A tryptophan just ahead of a Cys-Val-Pro-Cys motif was the landmark of this site on a thioredoxin domain-containing protein from Nonlabens. All structures and outcomes below were computed, and none was checked by experiment.

Target sequence: MKNLLFVTLIFSFAFAKAQTSLPEITLKNLDGKEISLATLSDDKTVVVSLWATWCVPCIRELDTIAEVYEEMQEEINFELVAISVDDSRSTRRVKPAVMGKGWEYTVLLDPNNDVRRHLGNPNVPLTLIIKNGVIVYRHSSFTPGAEDELFDKFKELAG

Starting 88-residue minibinder: SALKDLIDRLYYRYWYFGQASDRIYQFMKFLERIRDFLKENGGDEEIIEEIEEEIEELEEILDEMDEMLDAMLELIDELEEIDRRLNQ

Co-folded model of the target and the binder:
């Protein structure tokens, strides 16, 4: 009885940490430079957007945010990091798609889907707000008008 | 407009079909990890061969789905061009 309860508490702590942080891996950006996820939010709040080139609502959300991104960064100390879940079939389409959109976001490639697997294999779109290495907000799916709620969360949690 | 509504409906069906393809791809990659583990740890050759055959079948399905996705996107692009011309 005591040993089972103790083991249960240990698993609960380990499971909680895995649910509340990004994996400690590196991903390549569009230029092939390795970026560590472990230190991503060391000095600022980070908004992570999981997206794919085939994900229409992801692209609509990122296009909508792009219209106000610089203005929001002047008010709030944050950075958006767009992590592509495009696998080996489509990952080469990511850079041209981003260049064609003119997004100023940091874009990272996760063709092995290590981040998605770490998070329980969610569908895209998925938006996370990360503060001091901890996921403090998780929002899935996007519909027209949902961006206002997301912006309110940016202000609340990054402010 | 009815045309914009049709384009939107096709985009969301393209997205749902893309999600199905993505899930099948992830299952194929899971099978690849199992196959690799068995090969590295002296697994039964008959089981390894069966897994490899399943992987090949999934690759064929994924190729067919990719062709359908490309065709859907081509149709959407054509309808968007028509919409732009009608609304200029």
């Amino acid at each position: 009885m005591k040993n089972l309860l103790f083991v249960t508490l240990i698993f609960s702590f380990a499971f909680a940490k895995a649910q509340t942080s990004l994996p400690e891996i590196t991903l390549k950006n569009l230029d092939g430079k390795e970026i560590s996820l472990a230190t991503l939010s060391d000095d600022k709040t980070v908004v992570v957007s999981l997206w794919a080139t085939w994900c229409v609502p992801c692209i609509r959300e990122l296009d909508t945010i792009a219209e106000v991104y610089e203005e929001m960064q002047e008010e709030i100390n944050f950075e958006l990091v767009a992590i592509s879940v495009d696998d080996s079939r489509s990952t080469r389409r990511v850079k041209p798609a981003v260049m064609g959109k003119g997004w100023e976001y940091t874009v990272l490639l996760d063709p092995n889907n290590d981040v998605r697997r770490h998070l329980g294999n969610p569908n895209v779109p998925l938006t996370l707000i990360i503060k001091n290495g901890v996921i403090v907000y998780r929002h899935s799916s996007f519909t027209p008008g949902a961006e206002d709620e997301l912006f309110d969360k940016f202000k609340e949690l990054a402010g | 407009s009815a045309l914009k509504d049709l384009i939107d409906r096709l985009y969301y069906r393209y997205w749902y079909f893309g999600q199905a393809s993505d899930r099948i791809y992830q299952f194929m990659k899971f099978l690849e990890r199992i196959r690799d583990f068995l090969k590295e740890n002296g697994g039964d050759e008959e089981i390894i061969e069966e897994i490899e055959e399943e992987i090949e079948e999934l690759e064929e399905i994924l190729d067919e789905m990719d062709e359908m996705l490309d065709a859907m996107l081509e149709l959407i692009d054509e309808l968007e061009e028509i919409d732009r011309r009608l609304n200029q």

At the start, the binder's first helix lay across that tryptophan, Trp54, and the target's neighbouring Val56, while its second helix reached the target's Arg89. Each mutant was compared with the parent sequence, meaning the best design up to then.

## Mutant 1

Trp15→Gly/Gln19→Arg was expected to be a stronger binder and became the parent sequence. The binder's Trp15 had rested against the target's Trp54, Cys55 and Pro57, whereas glycine only grazed Trp54 and Val56. Arg19 kept glutamine's contact with Trp54 and added a hydrogen bond to the target's Val124 backbone. The pose shifted, bringing the binder's Tyr12, Leu62 and Asp66 to the target's Val56, Arg89 and Arg92, respectively. Removing bulk may have allowed this, but neither change was tested alone.

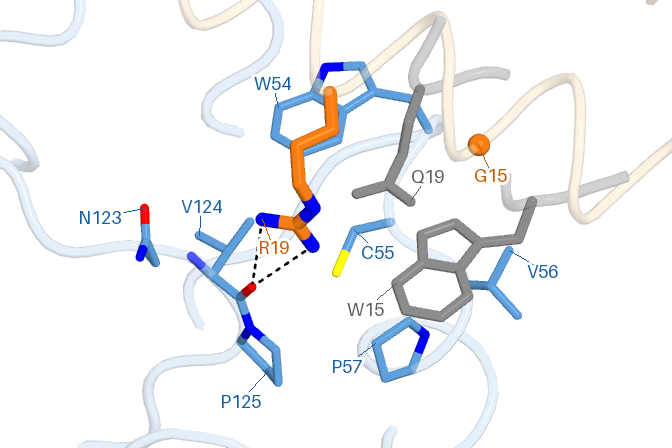
Trp15→Gly/Gln19→Arg near target Trp54 and Val124, with old side chains gray, new ones orange and target residues blue. The close-ups each come from a single predicted structure, whose polar contacts are dashed; the text follows the consensus of the predictions, so the two can differ.

## Mutant 2

Predicted affinity decreased sharply with Tyr25→Asp/Gln26→Tyr/Phe30→Thr/Asp70→Trp, and no reliable pose emerged. The original residues had all touched the target: Tyr25 at Asp87 and Arg89, Gln26 at Asn113, Phe30 at Thr8 and Phe11, and Asp70 at Arg92 and Arg93. An aspartate beside the target's Asp87 may have been repelled.

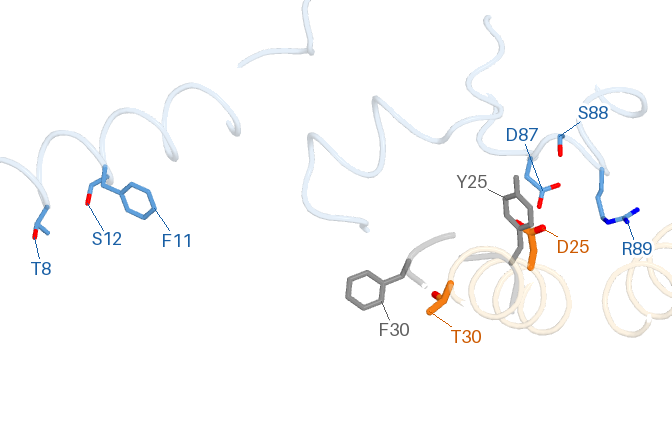
Tyr25→Asp and Phe30→Thr with target Thr8, Phe11, Asp87 and Arg89.

## Mutant 3

Tyr14→Ile/Ser21→Gln/Phe27→Gln/Asp66→Glu was predicted to be very damaging, leaving the binding mode uncertain. Tyr14 and Phe27 had lain against the target's Trp54 and Thr8, Ser21 had hydrogen-bonded to its Arg89, and Asp66 had paired with its Arg92 and Arg93. No single change could be blamed.

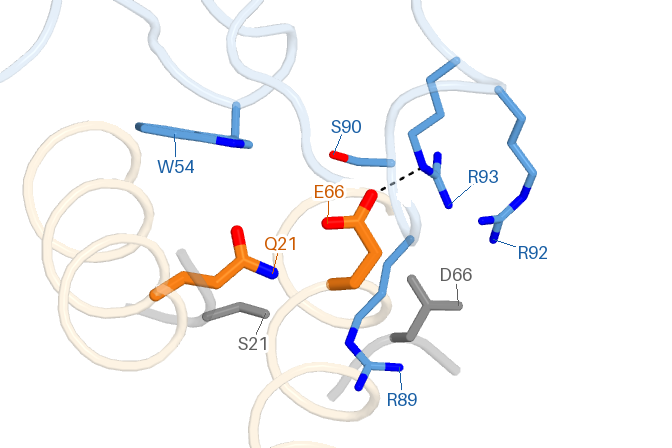
Asp66→Glu and Ser21→Gln near target Arg89, Arg92 and Arg93.

## Mutant 4

Asp70→Glu was expected to reduce affinity greatly. Aspartate had formed salt bridges with both Arg92 and Arg93 of the target, but glutamate held only Arg93. The binder also lost Asp66's bridge to Arg92, Leu73's packing on Arg93 and Arg19's on Trp54. With the charge unchanged, the extra methylene probably misplaced the carboxylate.

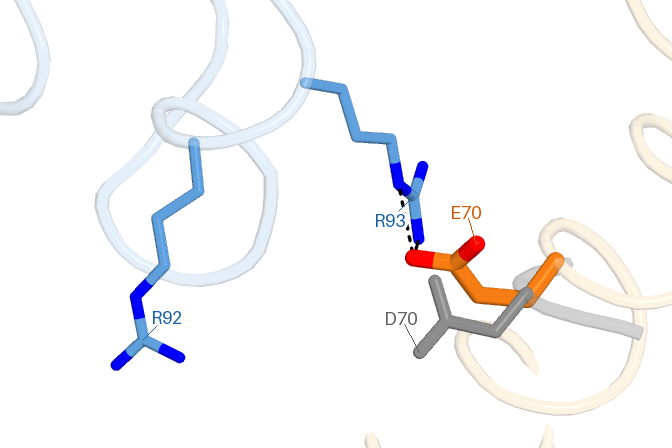
Asp70→Glu beside target Arg92 and Arg93.

## Mutant 5

Tyr11→Ile was inferior by the score. Both side chains touched the target's Val56, but the binder's Tyr12 lost its contact there, while its Arg23 gained a hydrogen bond to the target's Asn123. These contacts did not clearly explain the decline.

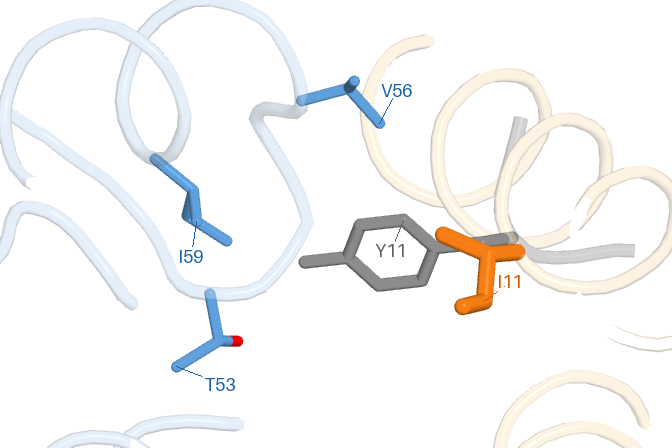
Tyr11→Ile among target Thr53, Val56 and Ile59.

## Mutant 6

With Leu62→Arg, predicted affinity decreased. Leucine had offered a neutral surface to the target's Arg89. Arginine kept that packing and paired with the target's Asp87, but put two positive charges together. The binder's Asp63 gained a bridge to Arg89 and its Ser21 lost a hydrogen bond there. Repulsion plausibly outweighed the new pairs.

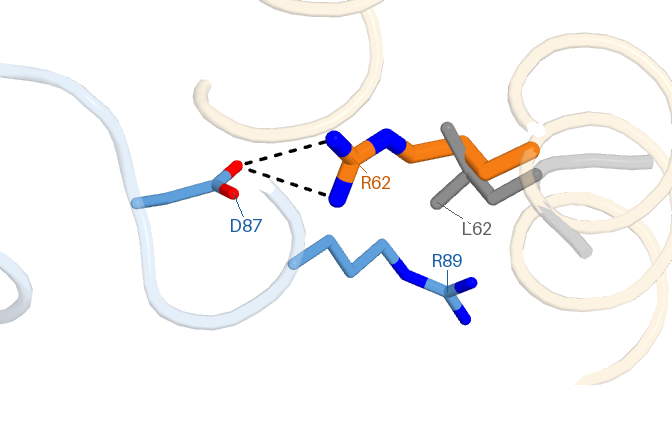
Leu62→Arg next to target Asp87 and Arg89.

## Mutant 7

Gly15→Gln/Arg19→Gln/Ser21→Asp/Asp22→Glu was expected to be a far weaker binder, and it yielded no trustworthy complex. It put a side chain back at position 15 and replaced the residues bonded to the target's Val124 (Arg19), Arg89 (Ser21) and Arg116 (Asp22). Any of these could have mattered.

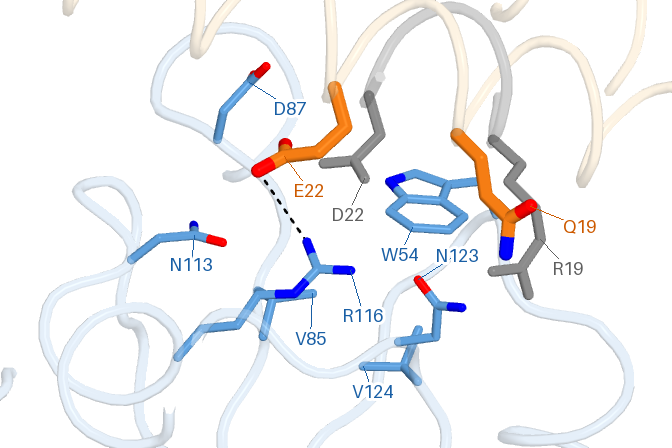
Asp22→Glu and Arg19→Gln with target Trp54, Arg116 and Val124.

## Mutant 8

Glu59→Asn was expected to enhance affinity and was carried forward. Glutamate had made no lasting target contact, whereas asparagine hydrogen-bonded to the target's Arg89, including through backbone. The binder's Asp63 and Asp66 also engaged Arg89, although Ser21 let go, and its Tyr25 bonded to the target's Pro111 backbone. The shorter, neutral amide apparently helped seat Arg89 against the second helix.

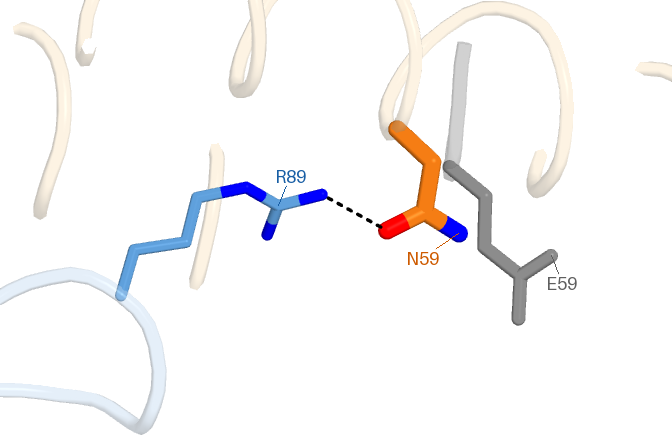
Glu59→Asn beside target Arg89.

## Mutant 9

Asp77→Leu was predicted to be damaging. Aspartate had lacked a steady partner, and leucine settled against the target's Gly100. The binder gained contacts with the target's Thr53, Arg60 and Lys101, but lost the Arg19–Val124, Asp22–Arg116 and Tyr25–Pro111 links (binder residue first). The new patch seemed to draw it away from more useful partners.

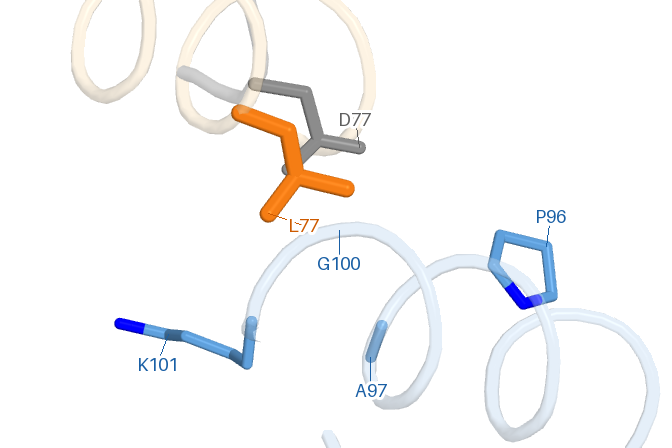
Asp77→Leu near target Gly100 and Lys101, with the old binder laid onto the new pose.

## Mutant 10

A large drop in predicted affinity followed Asp22→Pro/Lys29→Arg, with no dependable pose. Lys29 had made no stable target contact, but Asp22 had touched the target's Trp54 and paired with its Arg116. Proline removed that charge and tends to disrupt helices, making it the likelier cause.

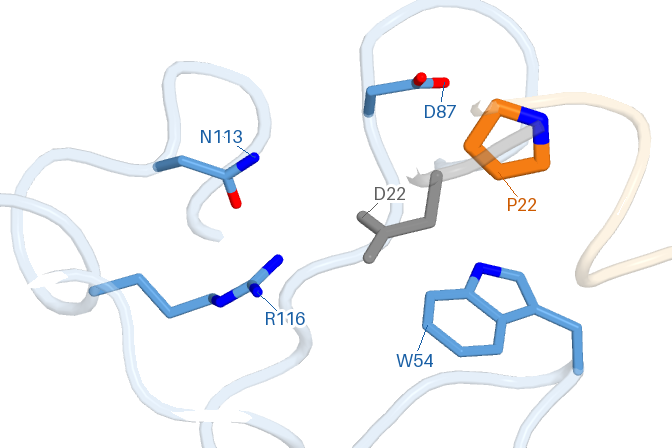
Asp22→Pro near target Trp54 and Arg116.

## Mutant 11

Tyr11→Trp/Tyr14→Glu/Gln26→Leu/Asp63→Trp was far inferior by the score and could not be placed with confidence. Tyr11 had touched the target's Val56, and Tyr14 its Thr53 and Trp54. Leucine could not reproduce Gln26's hydrogen bonds to the target's Asn113 and Asn121, nor tryptophan Asp63's salt bridge to Arg89.

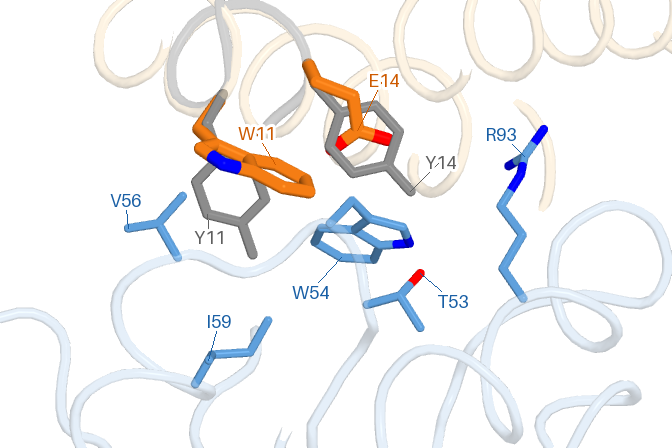
Tyr11→Trp and Tyr14→Glu near target Trp54 and Val56, with the variant laid onto the earlier design's pose.

## Mutant 12

Asp22→Glu/Leu62→Gln was expected to reduce affinity severely, and its pose was unresolved. It lengthened the acid that had met the target's Trp54 and Arg116, and made the binder's surface against Arg89 polar. The two effects could not be separated.

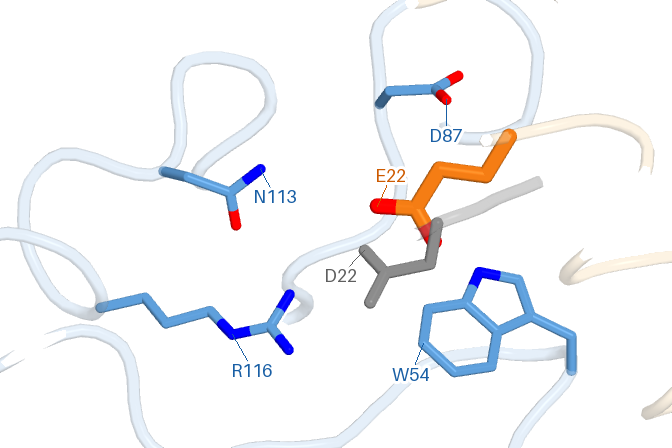
Asp22→Glu with target Trp54, Asp87 and Arg116.

## Mutant 13

For Arg19→Lys/Asp63→Glu/Asp70→Ile/Leu73→Val, predicted affinity decreased steeply and no convincing complex formed. Arg19 had contacted the target's Trp54 and Val124, Asp63 its Arg89, Asp70 its Arg92 and Arg93, and Leu73 its Arg93. Three swaps looked conservative but altered reach or shape, and isoleucine removed a paired charge.

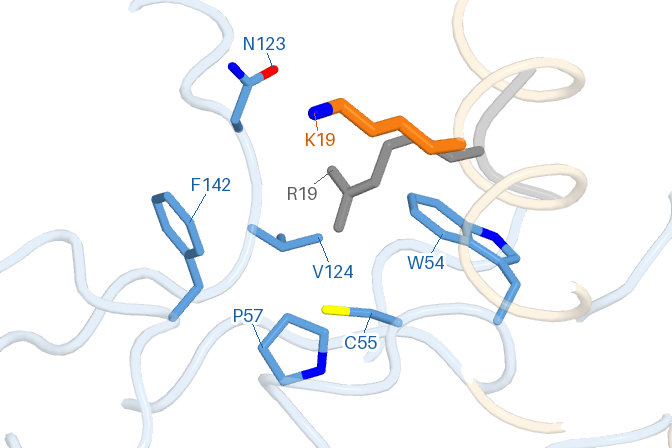
Arg19→Lys near target Trp54, Asn123 and Val124.

## Mutant 14

Leu10→Lys/Tyr11→Met/Tyr12→Gln/Tyr14→Phe was predicted to be advantageous and became the parent sequence. Phe14 still packed against the target's Trp54, without tyrosine's hydrogen bond to Thr53. Met11 only brushed the target's Val56, where Tyr11 had packed. Gln12 skimmed Val56 and Arg60, replacing a tyrosine by then without a steady partner, and position 10 stayed out of regular contact. The contacts did not account for the gain.

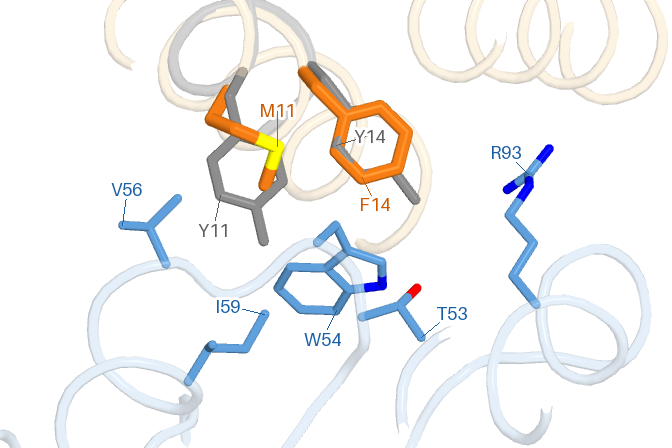
Tyr14→Phe and Tyr11→Met near target Thr53, Trp54 and Val56.

## Mutant 15

Asp22→His was expected to be a weaker binder. Histidine kept the contact with the target's Trp54 but traded the Arg116 salt bridge for a hydrogen bond to Asp87. Despite new contacts with the target's Ser88 and Arg89, the binder lost hydrogen bonds to Val124, Pro111 and Asn113. Aspartate's charge pair may have kept the first helix aligned.

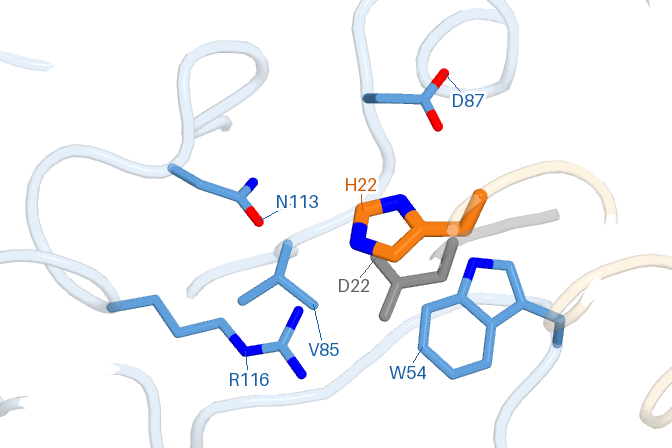
Asp22→His among target Trp54, Asp87 and Arg116.

## Mutant 16

Asp70→Trp was predicted to be highly damaging. Tryptophan lay against the target's Arg93 but replaced neither of aspartate's salt bridges, and the binder's Asp66 lost a backbone hydrogen bond with Arg93. As with glutamate, contact with just one of the two arginines appeared insufficient.

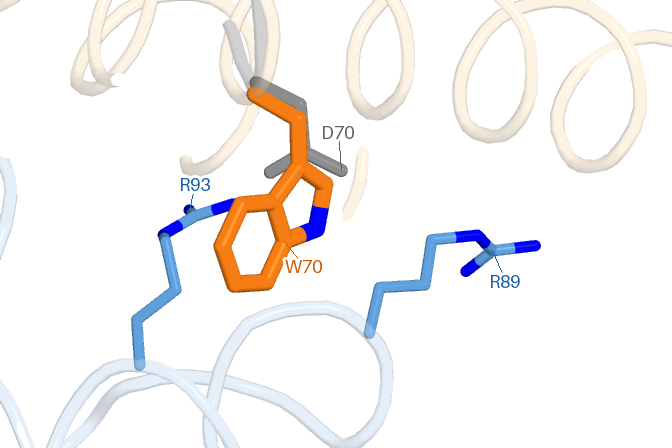
Asp70→Trp near target Arg89 and Arg93, with the old binder laid onto the new pose.

## The resulting design

Mutant 14 was the best overall, with a confidently modelled interface and a far better predicted standing than the start. It carried Leu10→Lys/Tyr11→Met/Tyr12→Gln/Tyr14→Phe/Trp15→Gly/Gln19→Arg/Glu59→Asn.

Final sequence: SALKDLIDRKMQRFGYFGRASDRIYQFMKFLERIRDFLKENGGDEEIIEEIEEEIEELNEILDEMDEMLDAMLELIDELEEIDRRLNQ

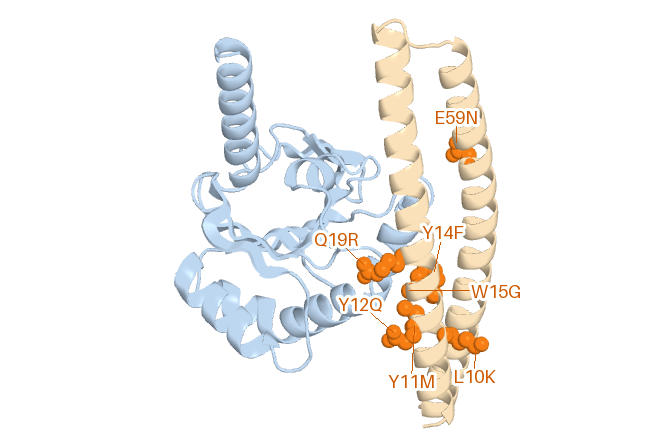
The final complex, with the target pale blue, the binder pale orange and side chains that differ from the start as orange spheres.

On the first helix, the predictions favored surrounding the target's Trp54 with an aromatic ring at 14, arginine at 19 and aspartate at 22, the last two also reaching Val124 and Arg116. Glycine at 15 arrived together with Arg19, so their shares remained unknown. Tyr25 and Gln26 supplied hydrogen bonds to the target's Pro111 and Asn113, though neither was changed alone.

On the second helix, the predictions favored short polar or acidic side chains and leucines facing the target's arginines: Asn59, Leu62 and Asp63 for Arg89, Asp66 and Asp70 for Arg92 and Arg93, and Leu73 against Arg93. They disfavored a longer or bulkier residue at 70, a positive charge at 62, histidine at 22, isoleucine at 11 and leucine at 77. New contacts seldom made up for disturbing the existing salt bridges and hydrogen bonds.